# Side-chain substitutions in an antibody Fv modelled against a Polyangium CBM3 domain-containing protein

The surface covered by this antibody Fv consists mostly of loops, with a small contribution from β-strands, and mixes polar and charged side chains with exposed nonpolar ones. It belongs to a CBM3 domain-containing protein from Polyangium, of which the sequence below may represent a single domain.

Target: MRYKASDTNATNAEIKPHFNVVNGSDASVSLSELTIRYYYTLEPNGSQSEVFHCDYAFVGCGKVSGAFMTTSGANADHYLQVSFSGADVLAPGQQSGEIQARYNKSDYASYDETNDYSFDPTKTSFTEWDRVTLYHNGTLVWGVEP

Starting Fv: VH: QVQLQQSRAELARPGASVKMSCKASGYLFIGFYIQWVKQRPGQALEWIGYIDPFFDETKNNQKFKDKATLTADKSSSTAYMQLSSLTSDDSAVYYCARGYTSPNYWGQGTTLTVSS VL: DIVLTQSPAILSVTPGDSVSLSCRASQSVGKHRHWYQQRSHESPRLLITYLTTRASGIPSRFSGNGSGTDFTLNINSVETEDFGMYFCQQGKDDPTTFGGGTKLEIK

Predicted complex (target, then binder):
């Protein structure tokens, strides 16, 4: 699981985690069986209603969905869950290509990313990052949950 | 059919540079990493680095950071490795291979001989 | 760097024998343990990936296992086509590294 912080500012109205999934296993995997979790904290300022956008995906943004979930952990009380539809398959060693996720509060109030488990402003190019987790049919297959 | 066709054997003098190629066919070139591996006679395989042709991003073994430069040409589906400041220690067979952590498609190898 | 130590360096056998090739890692690499075959003047060929999984097209006489820092390639009933070099690889840590090899030769 590879991640890039598209916007490295720690205080931001729009959070832009970008992803690239590489199939490191010995079997083909349907993209629709995979989910990604990006963990963050939701500050009490502004609207608590959040909006997901796909700005670009090599596989097509029409196949990319996001949902907002609650959790408990160090620097994590929420996560963005990115999921996929369609028939795309990753062969062993194949990458999904870029997935440009973005989310914001409905009123564009700012987030503080300094306390977000998955945020790393040093990741300015796609890098393996174990604080962004990957699931296959709901089972953790990559990364460390908060 | 996945195929990696490597360039012909090279003969070079110490201090020179060479650029060898790895032409891919039978698959989506930007969908996969290309690994480069060195094998000196009677020695183990040694990882040089990879190129990710999707993003034009490379990662090199620290040992080869100043020795090997990895590039790719998406339009010709060809990966390149340039070796600089050649010494006799660079005499080896060099392989390209497709894959991420355990590459499963290998080129035939390019032999480099460095002699004065 | 993670050092992979293979033993024995040379293994002389008669076709039909069953053999085990050993690889020891200097630290834990989990399931990121792979085996390659290289016949004389050929490119490496992936045999076993992720400790136990045979690569596509690899005969069932090849198997892998291991625990801790030790892992093993087993060849049940060696055939004449099996003679050559065998290398282990770890793919967990950068740089990925290979063992020094075990030569399987006819007795």
């Amino acid at each position: 699981m590879r991640y890039k912080a598209s916007d490295t500012n720690a205080t931001n109205a729009e959070i832009k985690p970008h992803f690239n999934v590489v199939n490191g296993s010995d079997a083909s995997v349907s993209l629709s069986e995979l989910t990604i979790r990006y963990y963050y904290t939701l500050e009490p300022n502004g609207s608590q209603s959040e909006v997901f956008h796909c700005d670009y995906a090599f596989v097509g943004c029409g196949k990319v969905s996001g949902a907002f979930m609650t959790t408990s952990g160090a620097n994590a009380d929420h996560y963005l869950q990115v999921s996929f539809s369609g028939a795309d398959v990753l062969a062993p060693g194949q990458q999904s290509g870029e997935i440009q996720a973005r989310y914001n509060k409905s009123d564009y109030a700012s987030y503080d990313e300094t306390n977000d488990y998955s945020f790393d402003p040093t990741k300015t190019s796609f890098t393996e990052w174990d604080r962004v987790t990957l699931y296959h049919n709901g089972t953790l297959v990559w990364g460390v949950e908060p | 059919q996945v195929q990696l066709q490597q360039s012909r054997a090279e003969l070079a003098r110490p201090g020179a540079s060479v650029k060898m190629s790895c032409k891919a066919s039978g698959y989506l070139f930007i969908g996969f990493y290309i690994q480069w591996v060195k094998q000196r006679p009677g020695q183990a395989l040694e990882w040089i680095g990879y190129i990710d042709p999707f993003f034009d991003e490379t990662k090199n073994n620290q040992k080869f950071k100043d020795k090997a430069t990895l590039t790719a040409d998406k339009s010709s589906s060809t990966a390149y490795m340039q070796l600089s400041s050649l010494t006799s220690d660079d005499s080896a067979v060099y392989y390209c291979a497709r894959g991420y952590t355990s590459p499963n498609y290998w080129g035939q190898g390019t032999t480099l001989t460095v002699s004065s | 760097d993670i050092v992979l130590t293979q033993s024995p360096a040379i293994l002389s056998v008669t076709p039909g024998d069953s053999v085990s090739l050993s690889c020891r890692a200097s630290q834990s690499v989990g399931k990121h343990r792979h085996w390659y075959q290289q016949r004389s003047h050929e490119s490496p060929r992936l045999l076993i990936t992720y400790l136990t999984t045979r690569a596509s097209g690899i005969p069932s006489r090849f198997s892998g296992n291991g625990s801790g820092t030790d892992f093993t390639l087993n060849i049940n009933s060696v055939e004449t086509e099996d003679f050559g070099m065998y290398f282990c690889q770890q793919g967990k840590d950068d740089p990925t590294t290979f063992g020094g090899g075990t030569k399987l030769e006819i007795k």

All structures and binding effects are model predictions, and experiments might show otherwise. Binder residues are marked HC (heavy chain) or LC (light chain), and numbering is sequential along each chain. Each round applies substitutions to the incumbent, the best design so far, and compares the result with it.

## Round 1: HC G31Y/Y100K

HC G31, in CDR-H1, forms a backbone-to-backbone hydrogen bond with target Q95. HC Y100, in CDR-H3, rests against target V22 and hydrogen-bonds to target E128. Changing them to tyrosine and lysine, respectively, greatly weakens predicted affinity.

The variant cannot be placed reliably on the target, so its contacts are unknown. Neither substitution can be blamed individually.

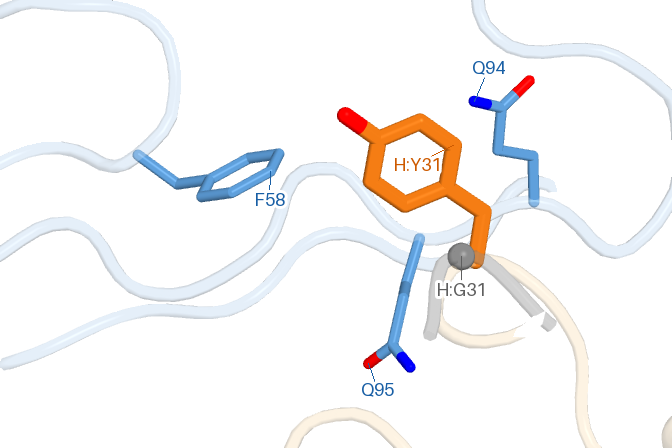
HC G31Y, laid onto the incumbent's pose near target F58, Q94 and Q95, with the old side chain gray, the new one orange and target residues blue. These views use one predicted model apiece and draw its polar contacts as dashes; the text counts only contacts that most of the models share.

## Round 2: LC T53Y

LC T53, in CDR-L2, lies against target D26 and hydrogen-bonds to it. Here tyrosine lowers predicted binding.

The ring still touches target D26, but the hydrogen bond disappears. Threonine probably holds its hydroxyl at a distance that the longer tyrosine overshoots.

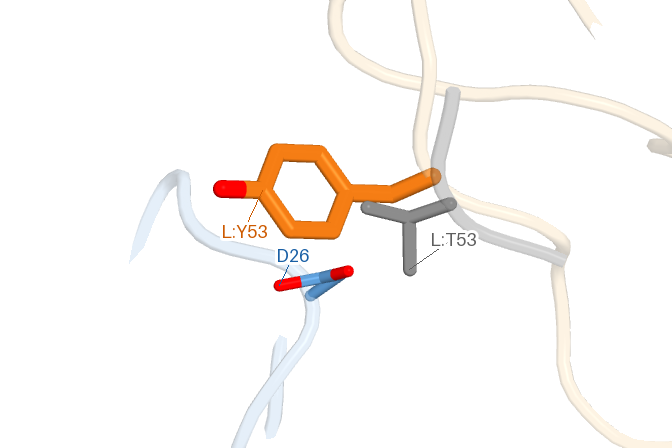
LC T53Y beside target D26.

## Round 3: HC F55L

HC F55, in CDR-H2, sits against target N20, E98 and F126. With leucine in its place, the target is predicted to be engaged far less well than by the incumbent.

No dependable binding geometry emerges. Leucine remains hydrophobic, which suggests that this site needs the size or flat face of the phenyl ring.

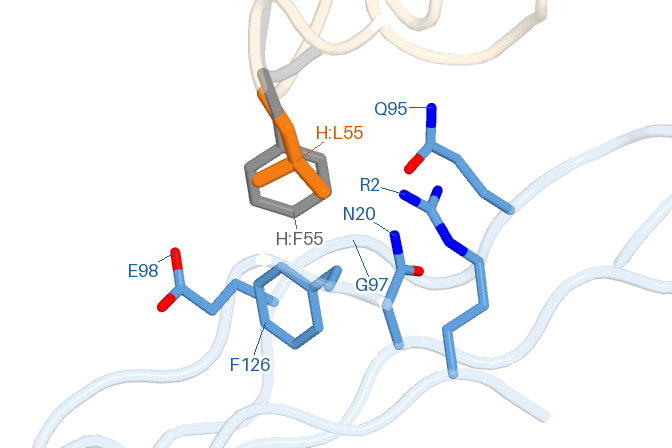
HC F55L with surrounding target residues, including N20, E98 and F126.

## Round 4: HC F55Y

Tyrosine keeps the ring that meets target N20, E98 and F126 and adds a hydroxyl at its tip. The computed effect on binding is strongly unfavorable.

The complex is again too uncertain for contacts to be read. Aromatic character alone appears insufficient, perhaps because the hydroxyl is hard to accommodate.

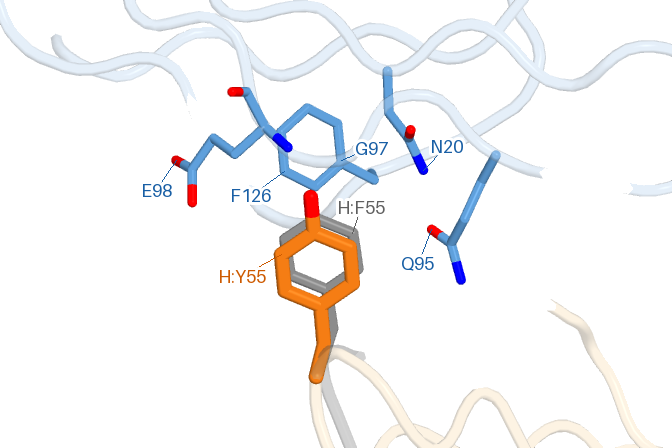
HC F55Y among target N20, Q95, G97, E98 and F126.

## Round 5: HC F32G/F55L

HC F32, in CDR-H1, covers target loop residues A91, G93 and Q94. Glycine removes its side chain, while leucine again replaces HC F55 beside target N20, E98 and F126. For the binder carrying both, modelled association is heavily disfavored relative to the incumbent.

No trustworthy pose is found. HC F55L alone produces a large predicted loss, so the cost of removing the HC F32 ring cannot be judged.

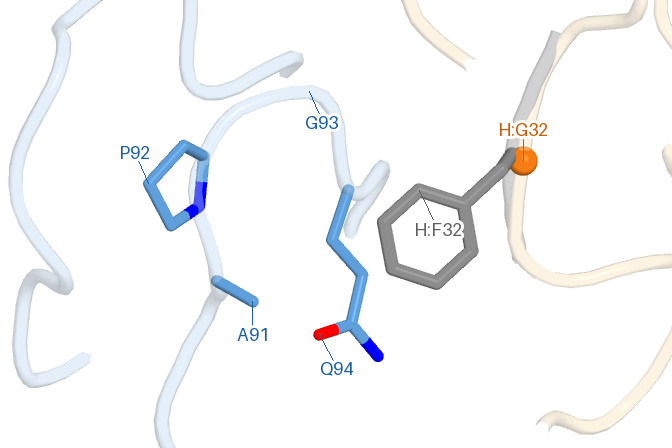
HC F32G, laid onto the incumbent's pose beside target A91, P92, G93 and Q94.

## Round 6: LC Y50W

LC Y50, in CDR-L2, touches target G24 and S25 and hydrogen-bonds to the G24 backbone. Substituting tryptophan leaves predicted affinity about as it is, and the incumbent stays.

The indole still meets target G24 and S25 but lacks the hydrogen bond, and HC F32 loses touch with target A91. The broader ring may compensate for these losses, or they may matter little.

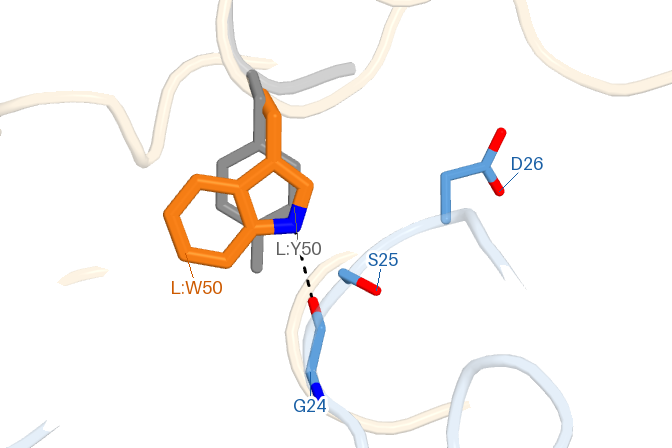
LC Y50W next to target G24, S25 and D26.

## Round 7: HC F32W/F55L

Tryptophan enlarges the HC F32 ring over target A91, G93 and Q94, and leucine replaces the HC F55 ring by target N20, E98 and F126. Here the pair sharply lowers computed binding.

The variant has no well-defined placement. Every design containing HC F55L fares similarly, making it the likely cause and leaving the effect of tryptophan unresolved.

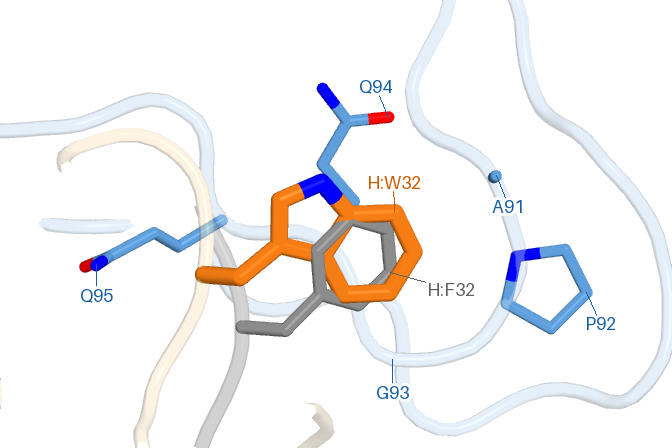
HC F32W along the target loop from A91 to Q95.

## Round 8: HC Y100H

Histidine puts a smaller, more polar ring where HC Y100 contacts target V22 and hydrogen-bonds to target E128. With this substitution in place, modelled engagement is much poorer than the incumbent's.

The resulting pose is unreliable. Histidine is plausibly too short to cover the valine while also reaching the glutamate.

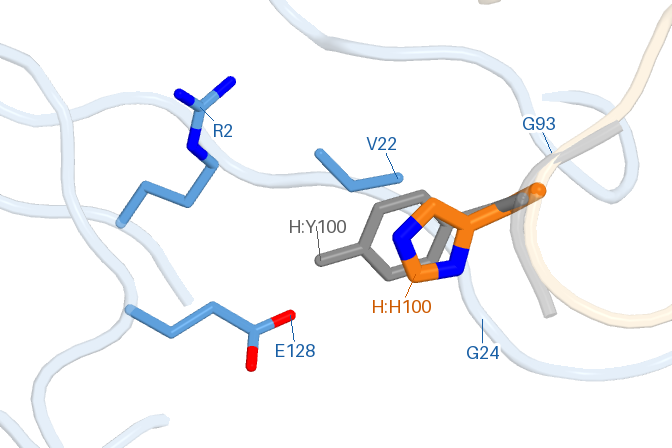
HC Y100H with target R2, V22, G24, G93 and E128.

## Round 9: HC G31L

Leucine adds a side chain at HC G31, which holds target Q95 through the backbone alone. The predicted effect on binding is favorable, and this variant becomes the incumbent.

HC L31 preserves the backbone hydrogen bond and settles against target F58, Q94 and Q95. The added burial, particularly beside the exposed phenylalanine, probably outweighs the contacts lost between HC F32 and target A91 and between HC Y33 and target V22. Whether tyrosine could do likewise is unknown, since round 1 also changes HC Y100.

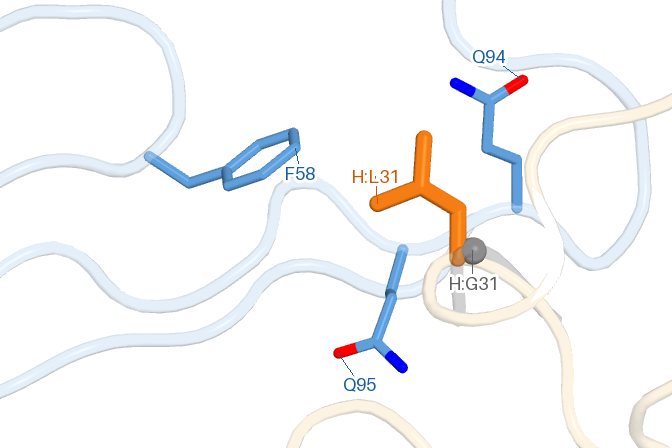
HC G31L beside target F58, Q94 and Q95.

## Round 10: HC Y100V

With HC G31L carried forward, valine replaces the tyrosine spanning target V22 and E128. For this binder, predicted association is strongly disfavored relative to the incumbent.

HC V100 makes no persistent contact with the target. Packing also lapses between LC Y50 and target G24 and between LC T53 and target D26. Together with the histidine result, this suggests that tyrosine's reach and hydroxyl matter, and may help seat the neighboring light chain.

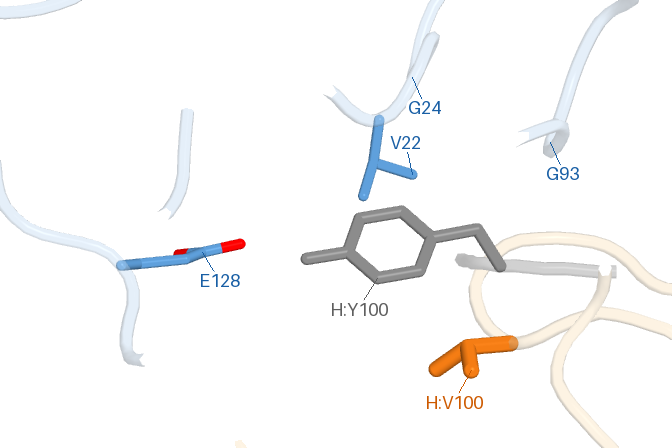
HC Y100V with target V22, G24, G93 and E128.

## Round 11: LC Y50H

Histidine replaces LC Y50, which lies over target G24 and S25 and hydrogen-bonds to the G24 backbone. The substitution improves predicted affinity and joins HC G31L in the incumbent.

LC H50 retains the hydrogen bond while its packing shifts to target S25 and D26, and HC Y33 regains contact with target V22. A compact polar ring seems to suit this polar loop better than tyrosine or tryptophan, neither of which rests against target D26.

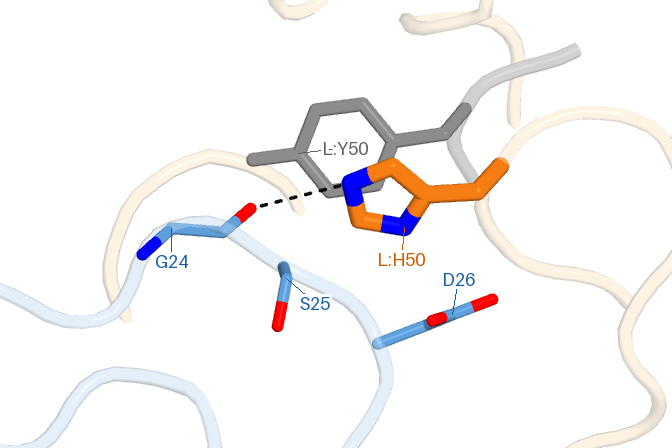
LC Y50H next to target G24, S25 and D26.

## Round 12: HC F55Y

Tyrosine is tried again in the updated incumbent, where HC F55 still meets target N20, E98 and F126. Here it lowers expected binding by a wide margin.

This time the contacts can be read. HC Y55 hydrogen-bonds to the target E98 backbone and stays against E98 and F126, but no longer touches target N20. HC Y100 also loses a contact with target G24. Satisfying the hydroxyl may pull the ring out of position, at a cost the new bond does not repay.

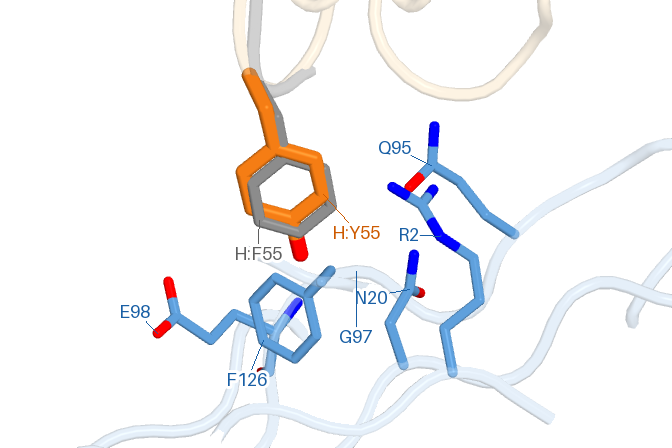
HC F55Y with nearby target residues, including N20, E98 and F126.

## Round 13: LC D94E

LC D94, in CDR-L3, has no lasting contact with the target, and glutamate lengthens it without changing its charge. With LC D94E in place, the target is predicted to be engaged about as well as by the incumbent, which is retained.

Glutamate also stays clear of the target, which probably explains the neutral result.

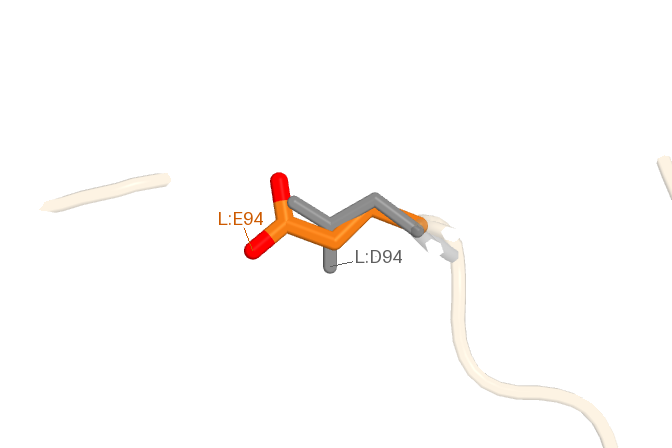
LC D94E, with no target residue near enough to be drawn.

## Round 14: HC Y33F/P103F

HC Y33, in CDR-H1, hydrogen-bonds to target R2 in the starting design, but in the incumbent it only leans on target V22. HC P103, in CDR-H3, has no stable target contact. Changing both to phenylalanine has a favorable computed effect on binding, and the pair is kept.

HC F33 lies against target R2 and V22, while HC F103 remains out of regular contact. HC T101 gains a hydrogen bond to the target G24 backbone, and HC F32 recovers target A91. In exchange, the design loses the HC I30 backbone hydrogen bond to target Q95, the HC E57 salt bridge with target R2, and the HC Y100 contact with target G24.

Removing a hydroxyl that no longer bonds to the target may ease burial of the ring, and replacing proline may reshape CDR-H3. Neither substitution is tested alone, so the credit cannot be divided.

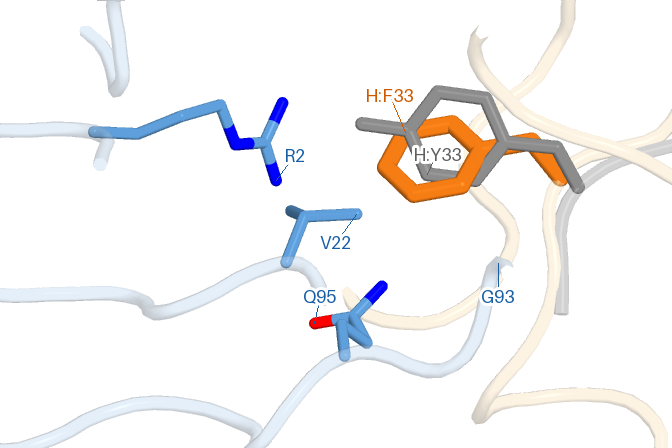
HC Y33F with target R2, V22, G93 and Q95.

## The design carrying HC G31L/Y33F/P103F and LC Y50H

This design is the best overall. It is predicted to bind far better than the starting Fv, and its interface is modelled with confidence.

Final Fv: VH: QVQLQQSRAELARPGASVKMSCKASGYLFILFFIQWVKQRPGQALEWIGYIDPFFDETKNNQKFKDKATLTADKSSSTAYMQLSSLTSDDSAVYYCARGYTSFNYWGQGTTLTVSS VL: DIVLTQSPAILSVTPGDSVSLSCRASQSVGKHRHWYQQRSHESPRLLITHLTTRASGIPSRFSGNGSGTDFTLNINSVETEDFGMYFCQQGKDDPTTFGGGTKLEIK

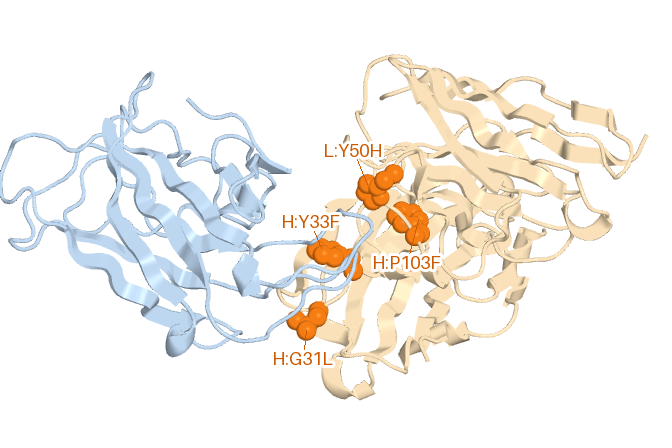
The whole final complex, with the target pale blue, the binder pale orange and side chains that differ from the start as orange spheres.

## What the predictions favor

Two heavy-chain aromatics appear to anchor the interface: phenylalanine at HC 55, against target N20, E98 and F126, and tyrosine at HC 100, spanning target V22 and E128. Around them, the predictions favor leucine at HC 31 beside target F58, a compact hydrogen-bonding histidine at LC 50 along target G24 to D26, and the short hydroxyl side chain of LC T53 for target D26. Phenylalanines at HC 33 and 103 are supported only as a pair.

The modelled interface also includes the HC D52 salt bridge with target R2, HC F54 against target F58 and its neighbors, and HC F32 over target A91, G93 and Q94, although no round isolates their contributions.

The predictions argue against leucine or tyrosine at HC 55, shorter side chains at HC 100 and tyrosine at LC 53. Extra size at LC 50 or LC 94 brings no computed gain. Overall, they favor leaving both anchors intact and refining the fit around them.